Reviewing an antibody Fv designed against a Syrphini MSS4 homolog

The target was the guanine nucleotide exchange factor MSS4 homolog from Syrphini: MTESNVETEIAEINFENEISDGKNKNCVRCQFCNSLILSKKQGTYLQPNEVFNLPLIHAKNTVDPSEVETEPIKDFWTVGDVFQFENISVSKPVNNLKYLTCADCEKGPVGYQDLGTHKMCYVALSRVKYDK

The starting Fv was: VH: DVQLQESGPSLVKPSQTLSLTCSVTGDSITNESWSWIRKFPGNRLEYMGYVTGDDITHYNPSLKSRISITRDTSKNQYYLDLNSVTTEDTATYYCANAELEYWGQGTLVTVSA VL: DIVLTQSPATLSVTPGNSVSLSCRASQSVGDILHWYQQKSHESPRLLIKYVDILESGIPSRFSGSGSGTDFTLSINSVETEDFGMYFCQQQTPTRTTFGGGTKLEIK

This is the structural model for those sequences.
């Protein structure tokens, strides 16, 4: 239904209910299998100066994330270490990045790890869901 | 450039607590996650658990009731406590970063009466 | 837990010959499969990360291949310094496990 050349506006999704003191108020979960990704208050909200073009969601082993269509994302949970996640898998390095996927269902990417900034991890707020 | 070294007793009696120290040089322990691994006689490796830079711990479920991993950032050290040991806990114990890129030299701990 | 099964348990080889070591996972681990070498009286050493990425300083005679559940470490023209234990390891951060190891020994 969308036009082939529709400008991809960054959706103005209201995430205010999920942010408390700059952190995730509720546990963060996989949209598809409900696996726990982040416990409460483990992610720090960030809106970077420039949007990140994150590959569209796909099942693992269907496409190379670096070769697929992307969408701009501006709202992230930042996490300083991949070991703070409960159920995250990472890709091989691609252009100094690793993509993050759900470890249980292997769908994603839900975010990326930037190898050039002390391995900081970024989870898109729009690619996950939250406990009530 | 990062170096890790285990220290602690080489002999522990059954039912006691095994306590080990890992001293880290070349980086602050707050900058990444750190783990304990052990190798049993017969060459089987077991990942025991880790502590993150934000002091979050995760433990192997087989050890969860007995294991504690803690840190002292002022000494740049992290620790393993394993309670209620038996002879089955005899192993070489290693500290390493959680990604297992840098390993200590290992220390053999024998649990014997 | 994801069980990693290595075979054979022991592999005897004459230096100069090539070998392949097998690691099979009980469920898919994707590309998160790493290989370690451990010689007598030494700590494990990372050889290959993410199936096929050679760690810096490791000789090019080592290589890795595979995907999903079946993985192979290959050593082309074994040198005497290569004898020892080899372990595969998978790492989803809260679910890290090791294989049982393959002992590479002189024939």
């Amino acid at each position: 239904m969308t036009e082939s050349n529709v400008e991809t506006e960054i959706a103005e999704i209201n995430f205010e209910n999920e942010i408390s003191d700059g952190k995730n108020k509720n546990c963060v979960r996989c949209q598809f299998c409900n696996s726990l990704i982040l416990s409460k208050k483990q992610g720090t909200y960030l809106q970077p100066n420039e949007v990140f073009n994150l590959p569209l969601i796909h099942a693992k082993n269907t496409v190379d994330p670096s070769e697929v269509e992307t969408e701009p994302i501006k709202d992230f949970w930042t996490v300083g270490d991949v070991f703070q996640f409960e159920n995250i898998s990472v890709s091989k390095p691609v252009n100094n990045l690793k993509y993050l996927t759900c470890a249980d269902c292997e769908k994603g990417p839900v975010g990326y790890q930037d190898l050039g900034t002390h391995k900081m991890c970024y989870v898109a707020l729009s690619r996950v869901k939250y406990d009530k | 450039d990062v170096q890790l070294q285990e220290s602690g007793p080489s002999l522990v009696k059954p039912s006691q607590t095994l306590s080990l120290t890992c001293s880290v040089t070349g980086d602050s322990i707050t900058n990444e996650s750190w783990s304990w691994i052990r190798k049993f006689p017969g060459n089987r490796l077991e990942y025991m658990g880790y502590v993150t830079g934000d002091d979050i711990t995760h433990y192997n479920p087989s050890l969860k009731s007995r294991i504690s991993i803690t840190r002292d950032t002022s000494k740049n050290q992290y620790y393993l406590d394993l309670n209620s040991v038996t002879t089955e806990d005899t192993a070489t114990y290693y500290c390493a970063n959680a990604e297992l890129e840098y390993w200590g030299q290992g220390t053999l701990v024998t649990v014997s009466a | 837990d994801i069980v990693l099964t290595q075979s054979p348990a022991t592999l005897s080889v004459t230096p100069g010959n090539s070998v392949s070591l097998s690691c099979r996972a009980s469920q898919s681990v994707g590309d998160i499969l790493h290989w370690y070498q451990q010689k007598s009286h030494e700590s494990p050493r990372l050889l290959i990360k993410y199936v096929d990425i050679l760690e810096s300083g490791i000789p090019s005679r080592f290589s890795g291949s595979g995907s999903g559940t079946d993985f192979t470490l290959s050593i082309n023209s074994v040198e005497t310094e290569d004898f020892g234990m080899y372990f595969c390891q998978q790492q989803t951060p809260t679910r890290t496990t090791f294989g049982g190891g393959t002992k590479l020994e002189i024939k």

The site centered on target residues D81 to K92, which span a short helix, loops and a strand. Target F83 lay among VH S33, Y50, T52, A98 and E99 and VL Q91 and P93. VH CDR2 covered target Q42 and Q84, acidic residues in VH CDR3 paired with target K119, and VL CDR2 met target K92 and K98. Numbering is sequential along each chain. All structures and outcomes here came from computation, and none was checked by experiment. Each mutant was built on and compared with the current lead, initially the starting Fv.

Versus the current lead, the VH T52Y mutant was probably a far weaker binder. The threonine in CDR2 had rested against target F83 and Q84, and the mutant could not be placed reliably on the target. A tyrosine ring may have been too large for that space.

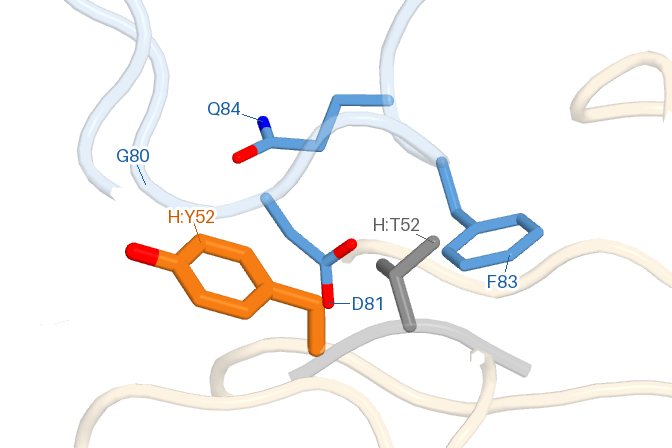
VH T52Y is shown with target G80, D81, F83 and Q84, with the old side chain gray, the new one orange and target residues blue. These views use one predicted model apiece and draw its polar contacts as dashes; the text follows the consensus of the predictions, so the two can differ.

Swapped into the current lead, VL Y50R severely impaired predicted binding. This CDR2 tyrosine had lain against target V90, K92 and K98, hydrogen-bonding to K98. No dependable model of the mutant complex emerged, but trading an aromatic ring for a positive charge beside lysines plausibly cost packing and added repulsion.

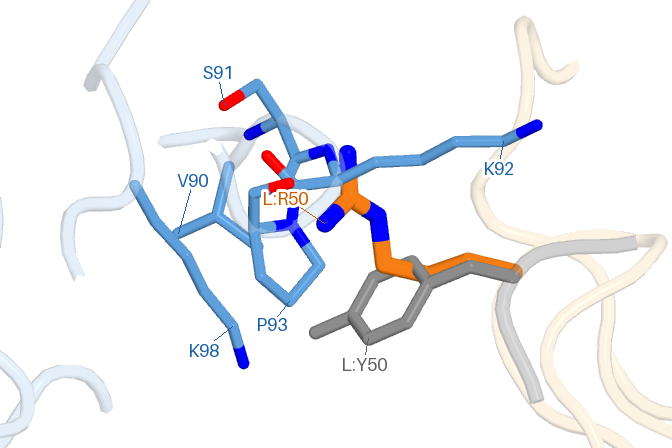
VL Y50R is overlaid on the earlier design's pose, with target V90, S91, K92, P93 and K98.

The VH I56S mutant's modelled affinity was lower than the current lead's. Isoleucine had leaned on target Q42, which serine only grazed, and nearby VH D54 lost its packing against target Q84. The larger nonpolar side chain probably helped seat this part of CDR2.

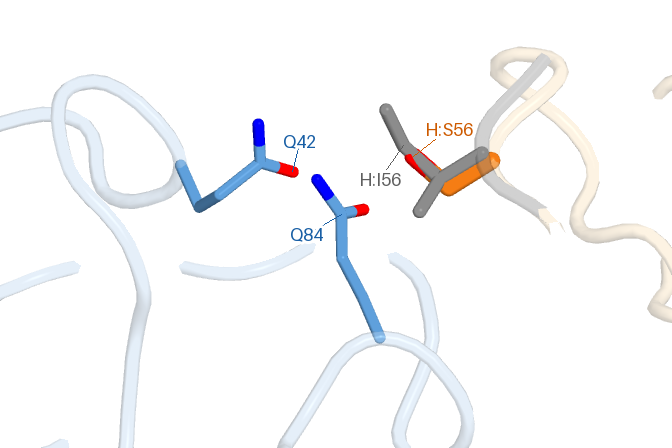
VH I56S is shown with target Q42 and Q84.

Calculations indicated that VH H58R favored complex formation, and the mutant became the current lead. The CDR2 histidine had made no consistent target contact. Arginine formed a salt bridge with target E86 and hydrogen bonds to the backbone of target F83, Q84 and F85. VH I56 also gained packing against target Q84, while VL T94 lost its packing against target E86. Arginine's reach and charge appeared to suit backbone carbonyls beside an acidic residue.

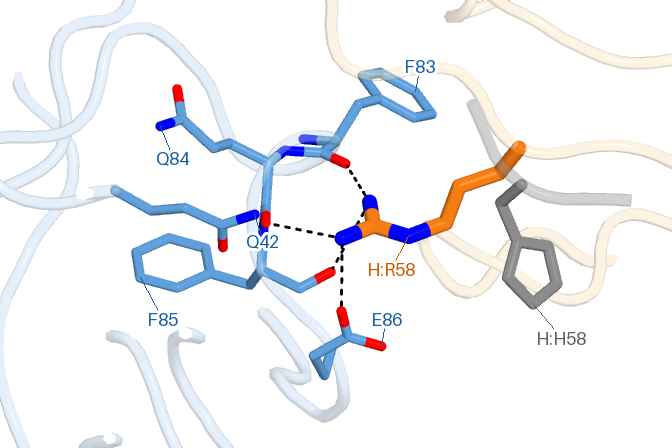
VH H58R is shown with target Q42, F83, Q84, F85 and E86.

For VH Y50E, the affinity prediction was a steep decline from the current lead. The CDR2 tyrosine had both packed against target F83 and hydrogen-bonded to its backbone, whereas the mutant's placement was uncertain. A shorter, charged side chain was presumably a poor partner for phenylalanine.

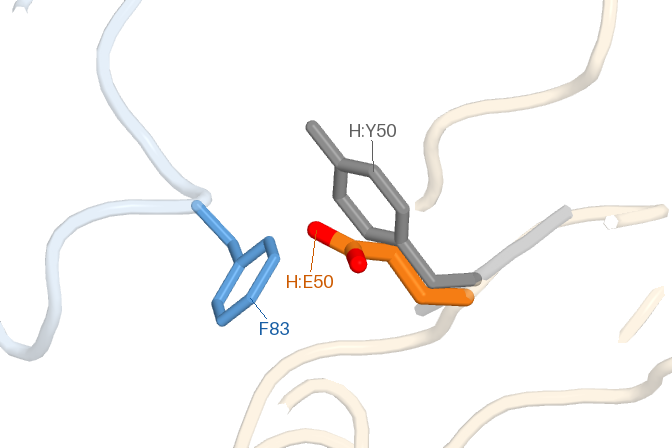
VH Y50E is overlaid on the earlier design's pose, with target F83.

Against the current lead, VL I32R was probably about as good a binder, and it was not kept. In CDR1, nonpolar contact with target V90 gave way to a hydrogen bond with target S89, apparently an even trade.

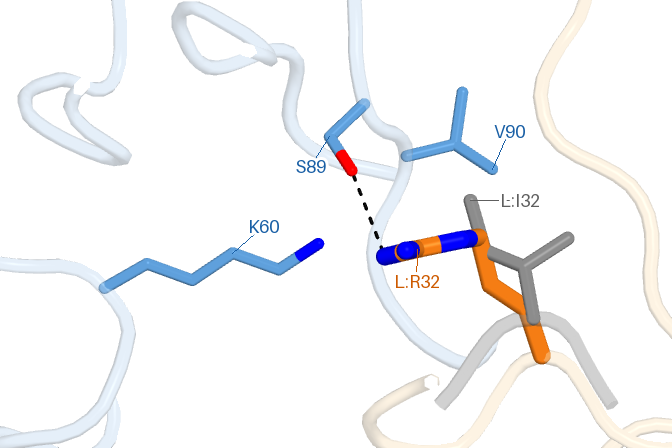
VL I32R is shown with target K60, S89 and V90.

Introduced into the current lead, VH Y50R sharply weakened computed binding. Arginine retained tyrosine's packing and backbone hydrogen bond with target F83, but VH R58 lost its own bond to that backbone. Neighboring arginines may have interfered with each other. Since glutamate had also fared badly, the position seemed to prefer an uncharged aromatic side chain.

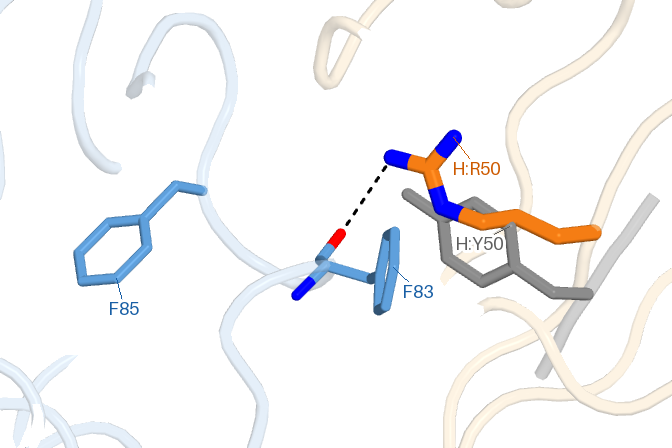
VH Y50R is shown with target F83 and F85.

The VL T94R mutant's predicted affinity was higher than the current lead's, and the substitution was carried forward. In CDR3, threonine had only brushed target F85 and E86, and arginine was similarly peripheral to target E86 and N87. These contacts did not explain the gain, though longer-range attraction to E86 was a possibility.

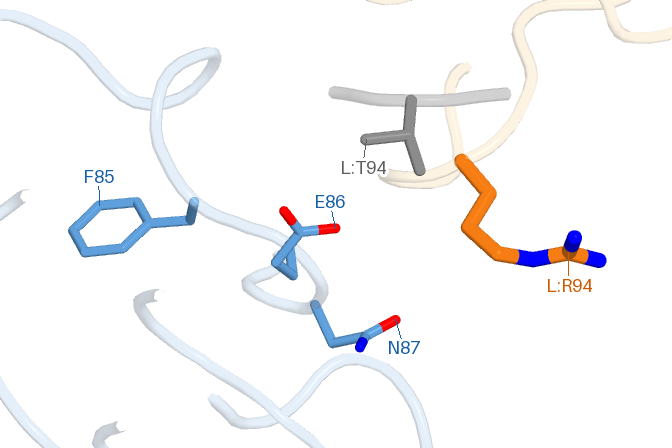
VL T94R is shown with target F85, E86 and N87.

Calculations indicated that VL I32R, now alongside VL R94, was roughly neutral toward complex formation, so isoleucine stayed. Both side chains rested against target S89 in this background. VH E99 lost a salt bridge to target K98 that was present in the current lead, with no evident net cost.

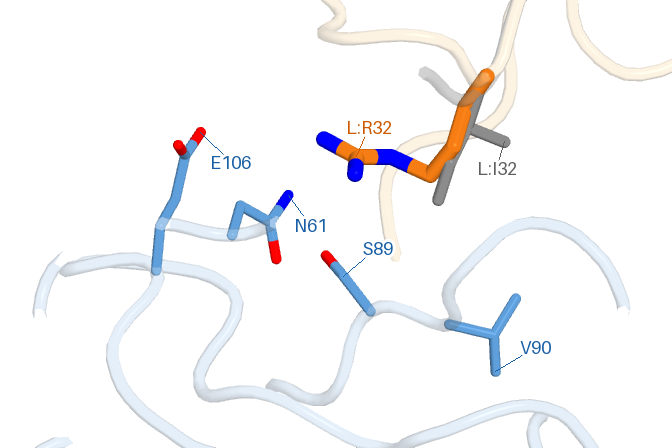
VL I32R is shown with target N61, S89, V90 and E106.

For VH D54N, the affinity prediction was an improvement, making this mutant the current lead. Asparagine preserved aspartate's packing and hydrogen bond with target Q84 and added a hydrogen bond to target Q42. Elsewhere, VH N31 came against target H118. An amide can donate as well as accept hydrogen bonds, which likely suited the glutamines facing CDR2.

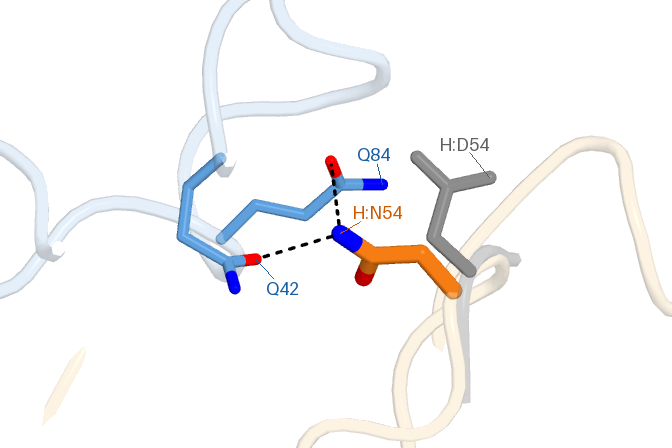
VH D54N is shown with target Q42 and Q84.

Compared with the current lead, VL R95Y was expected to bind about equally well, and it was not adopted. This CDR3 arginine had engaged target N87 and D104 in the starting Fv but by now had no persistent target contact, and tyrosine made none either. VL P93 lost its packing against target I88 without apparent penalty.

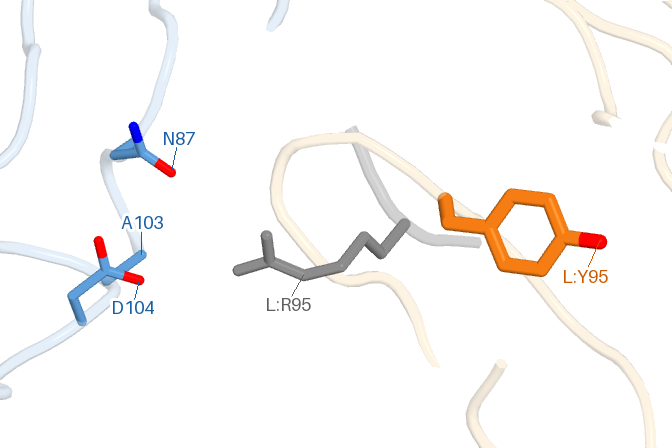
VL R95Y is shown with target N87, A103 and D104.

Placed in the current lead, VH E99Y impaired modelled binding. The CDR3 glutamate had touched target F83 and formed salt bridges with target K98 and K119. Tyrosine lay against target D81, V82, F83 and K119 and hydrogen-bonded to target Q113. Packing was lost between VL Y50 and target K92, and between VL P93 and target I88. The new contacts apparently could not repay these losses and the missing charge pairing.

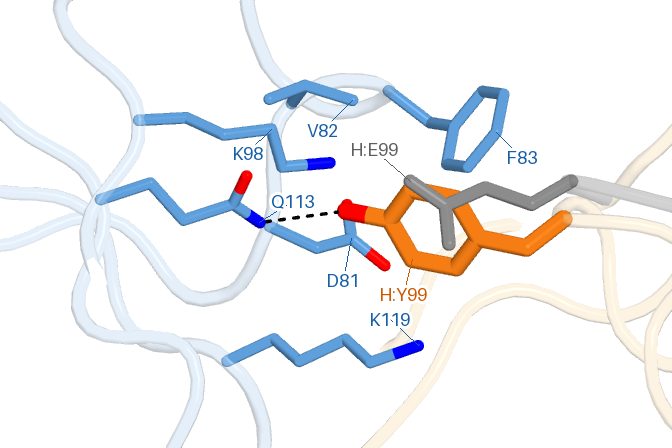
VH E99Y is shown with target D81, V82, F83, K98, Q113 and K119.

The VH E99D mutant's computed affinity was about the same as the current lead's, and glutamate was retained. Aspartate kept the contact with target F83 and the salt bridge to target K119, but not the bridge to target K98. Taken with the tyrosine result, this suggested that pairing with K119 mattered more.

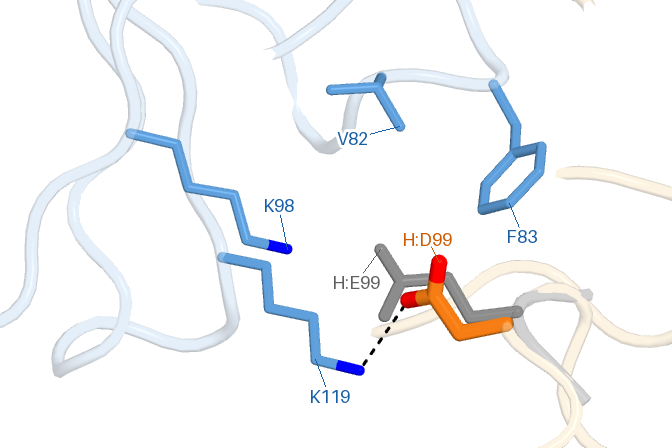
VH E99D is shown with target V82, F83, K98 and K119.

Calculations indicated that VL D31K disfavored complex formation relative to the current lead. Both residues lay against target K92 from CDR1, but lysine brought like charges together. VL I53 gained contact with that same target lysine, while VH E99 lost its bridge to target K98. Repulsion was the likelier cause, since losing that bridge had been tolerated in other mutants.

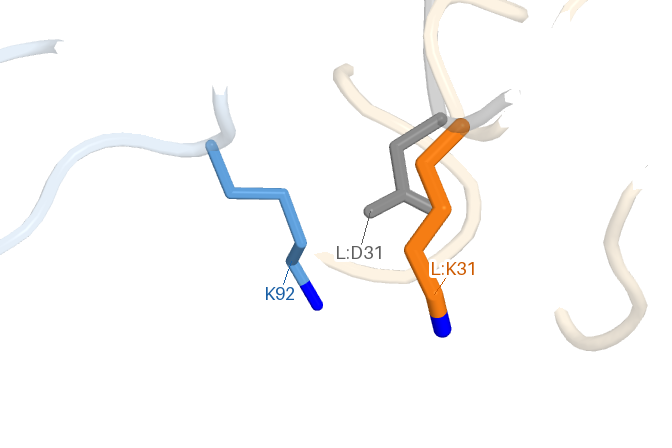
VL D31K is shown with target K92.

For VL P93M, predicted affinity showed no real departure from the current lead, which kept its proline. Either residue packed against target I88 from CDR3, suggesting some latitude in nonpolar shape. A new hydrogen bond between VH N31 and target H118 brought no clear benefit.

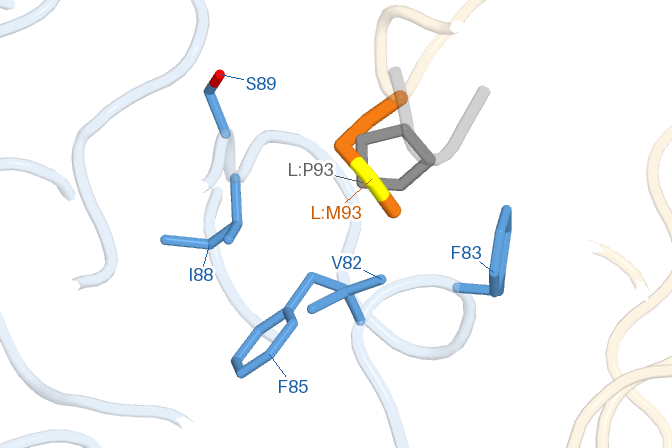
VL P93M is shown with target V82, F83, F85, I88 and S89.

Versus the current lead, VH G53Y was probably the weaker binder. Glycine had scarcely reached target Q84, whereas tyrosine lay against target G80, D81 and Q84 and hydrogen-bonded to the G80 backbone. VH R58 gained a hydrogen bond to the target Q84 backbone, and VL P93 met target N87. However, VH T52, N54 and I56 all lost their packing against target Q84, so the ring seemed to make its contacts at the expense of its CDR2 neighbors.

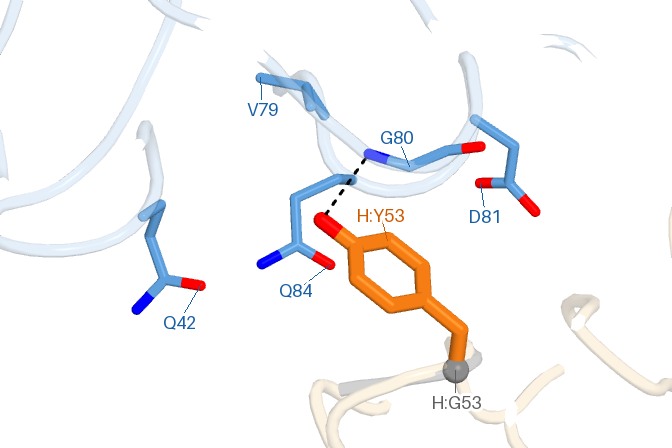
VH G53Y is shown with target Q42, V79, G80, D81 and Q84.

The best design combined VH H58R, VL T94R and VH D54N. Its interface was modelled with confidence, and it was predicted to bind far better than the starting Fv: VH: DVQLQESGPSLVKPSQTLSLTCSVTGDSITNESWSWIRKFPGNRLEYMGYVTGNDITRYNPSLKSRISITRDTSKNQYYLDLNSVTTEDTATYYCANAELEYWGQGTLVTVSA VL: DIVLTQSPATLSVTPGNSVSLSCRASQSVGDILHWYQQKSHESPRLLIKYVDILESGIPSRFSGSGSGTDFTLSINSVETEDFGMYFCQQQTPRRTTFGGGTKLEIK

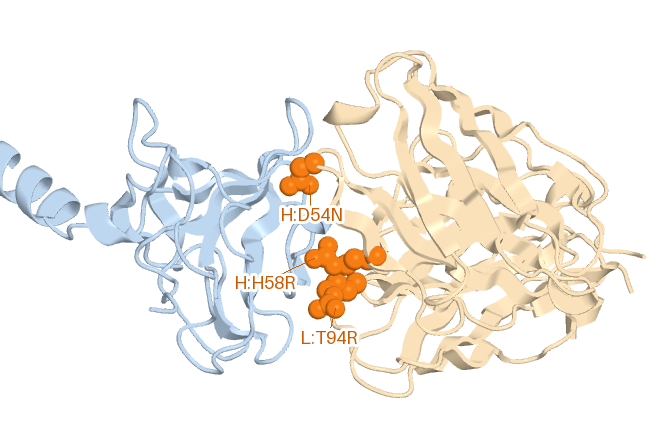
The final complex is shown with the target pale blue, the binder pale orange and the side chains changed from the start as orange spheres.

Overall, the predictions favored a binder that enclosed target F83 and fitted VH CDR2 closely around target Q84. That meant an aromatic tyrosine at VH 50, compact residues at VH 52 and 53, an amide at VH 54, nonpolar bulk at VH 56, and arginine at VH 58 to reach target E86 and the nearby backbone. Arginine was also favored at VL 94, for less clear reasons. The target's lysines were best met by tyrosine at VL 50 and acids at VH 99 and VL 31. VH S33, A98 and E101 and VL D52 and Q91 also supported the interface but were never varied, while VL 32, 93 and 95 tolerated the substitutions tried. The predictions argued against either charge at VH 50, large rings at VH 52, 53 or 99, and positive charge facing target K92 and K98.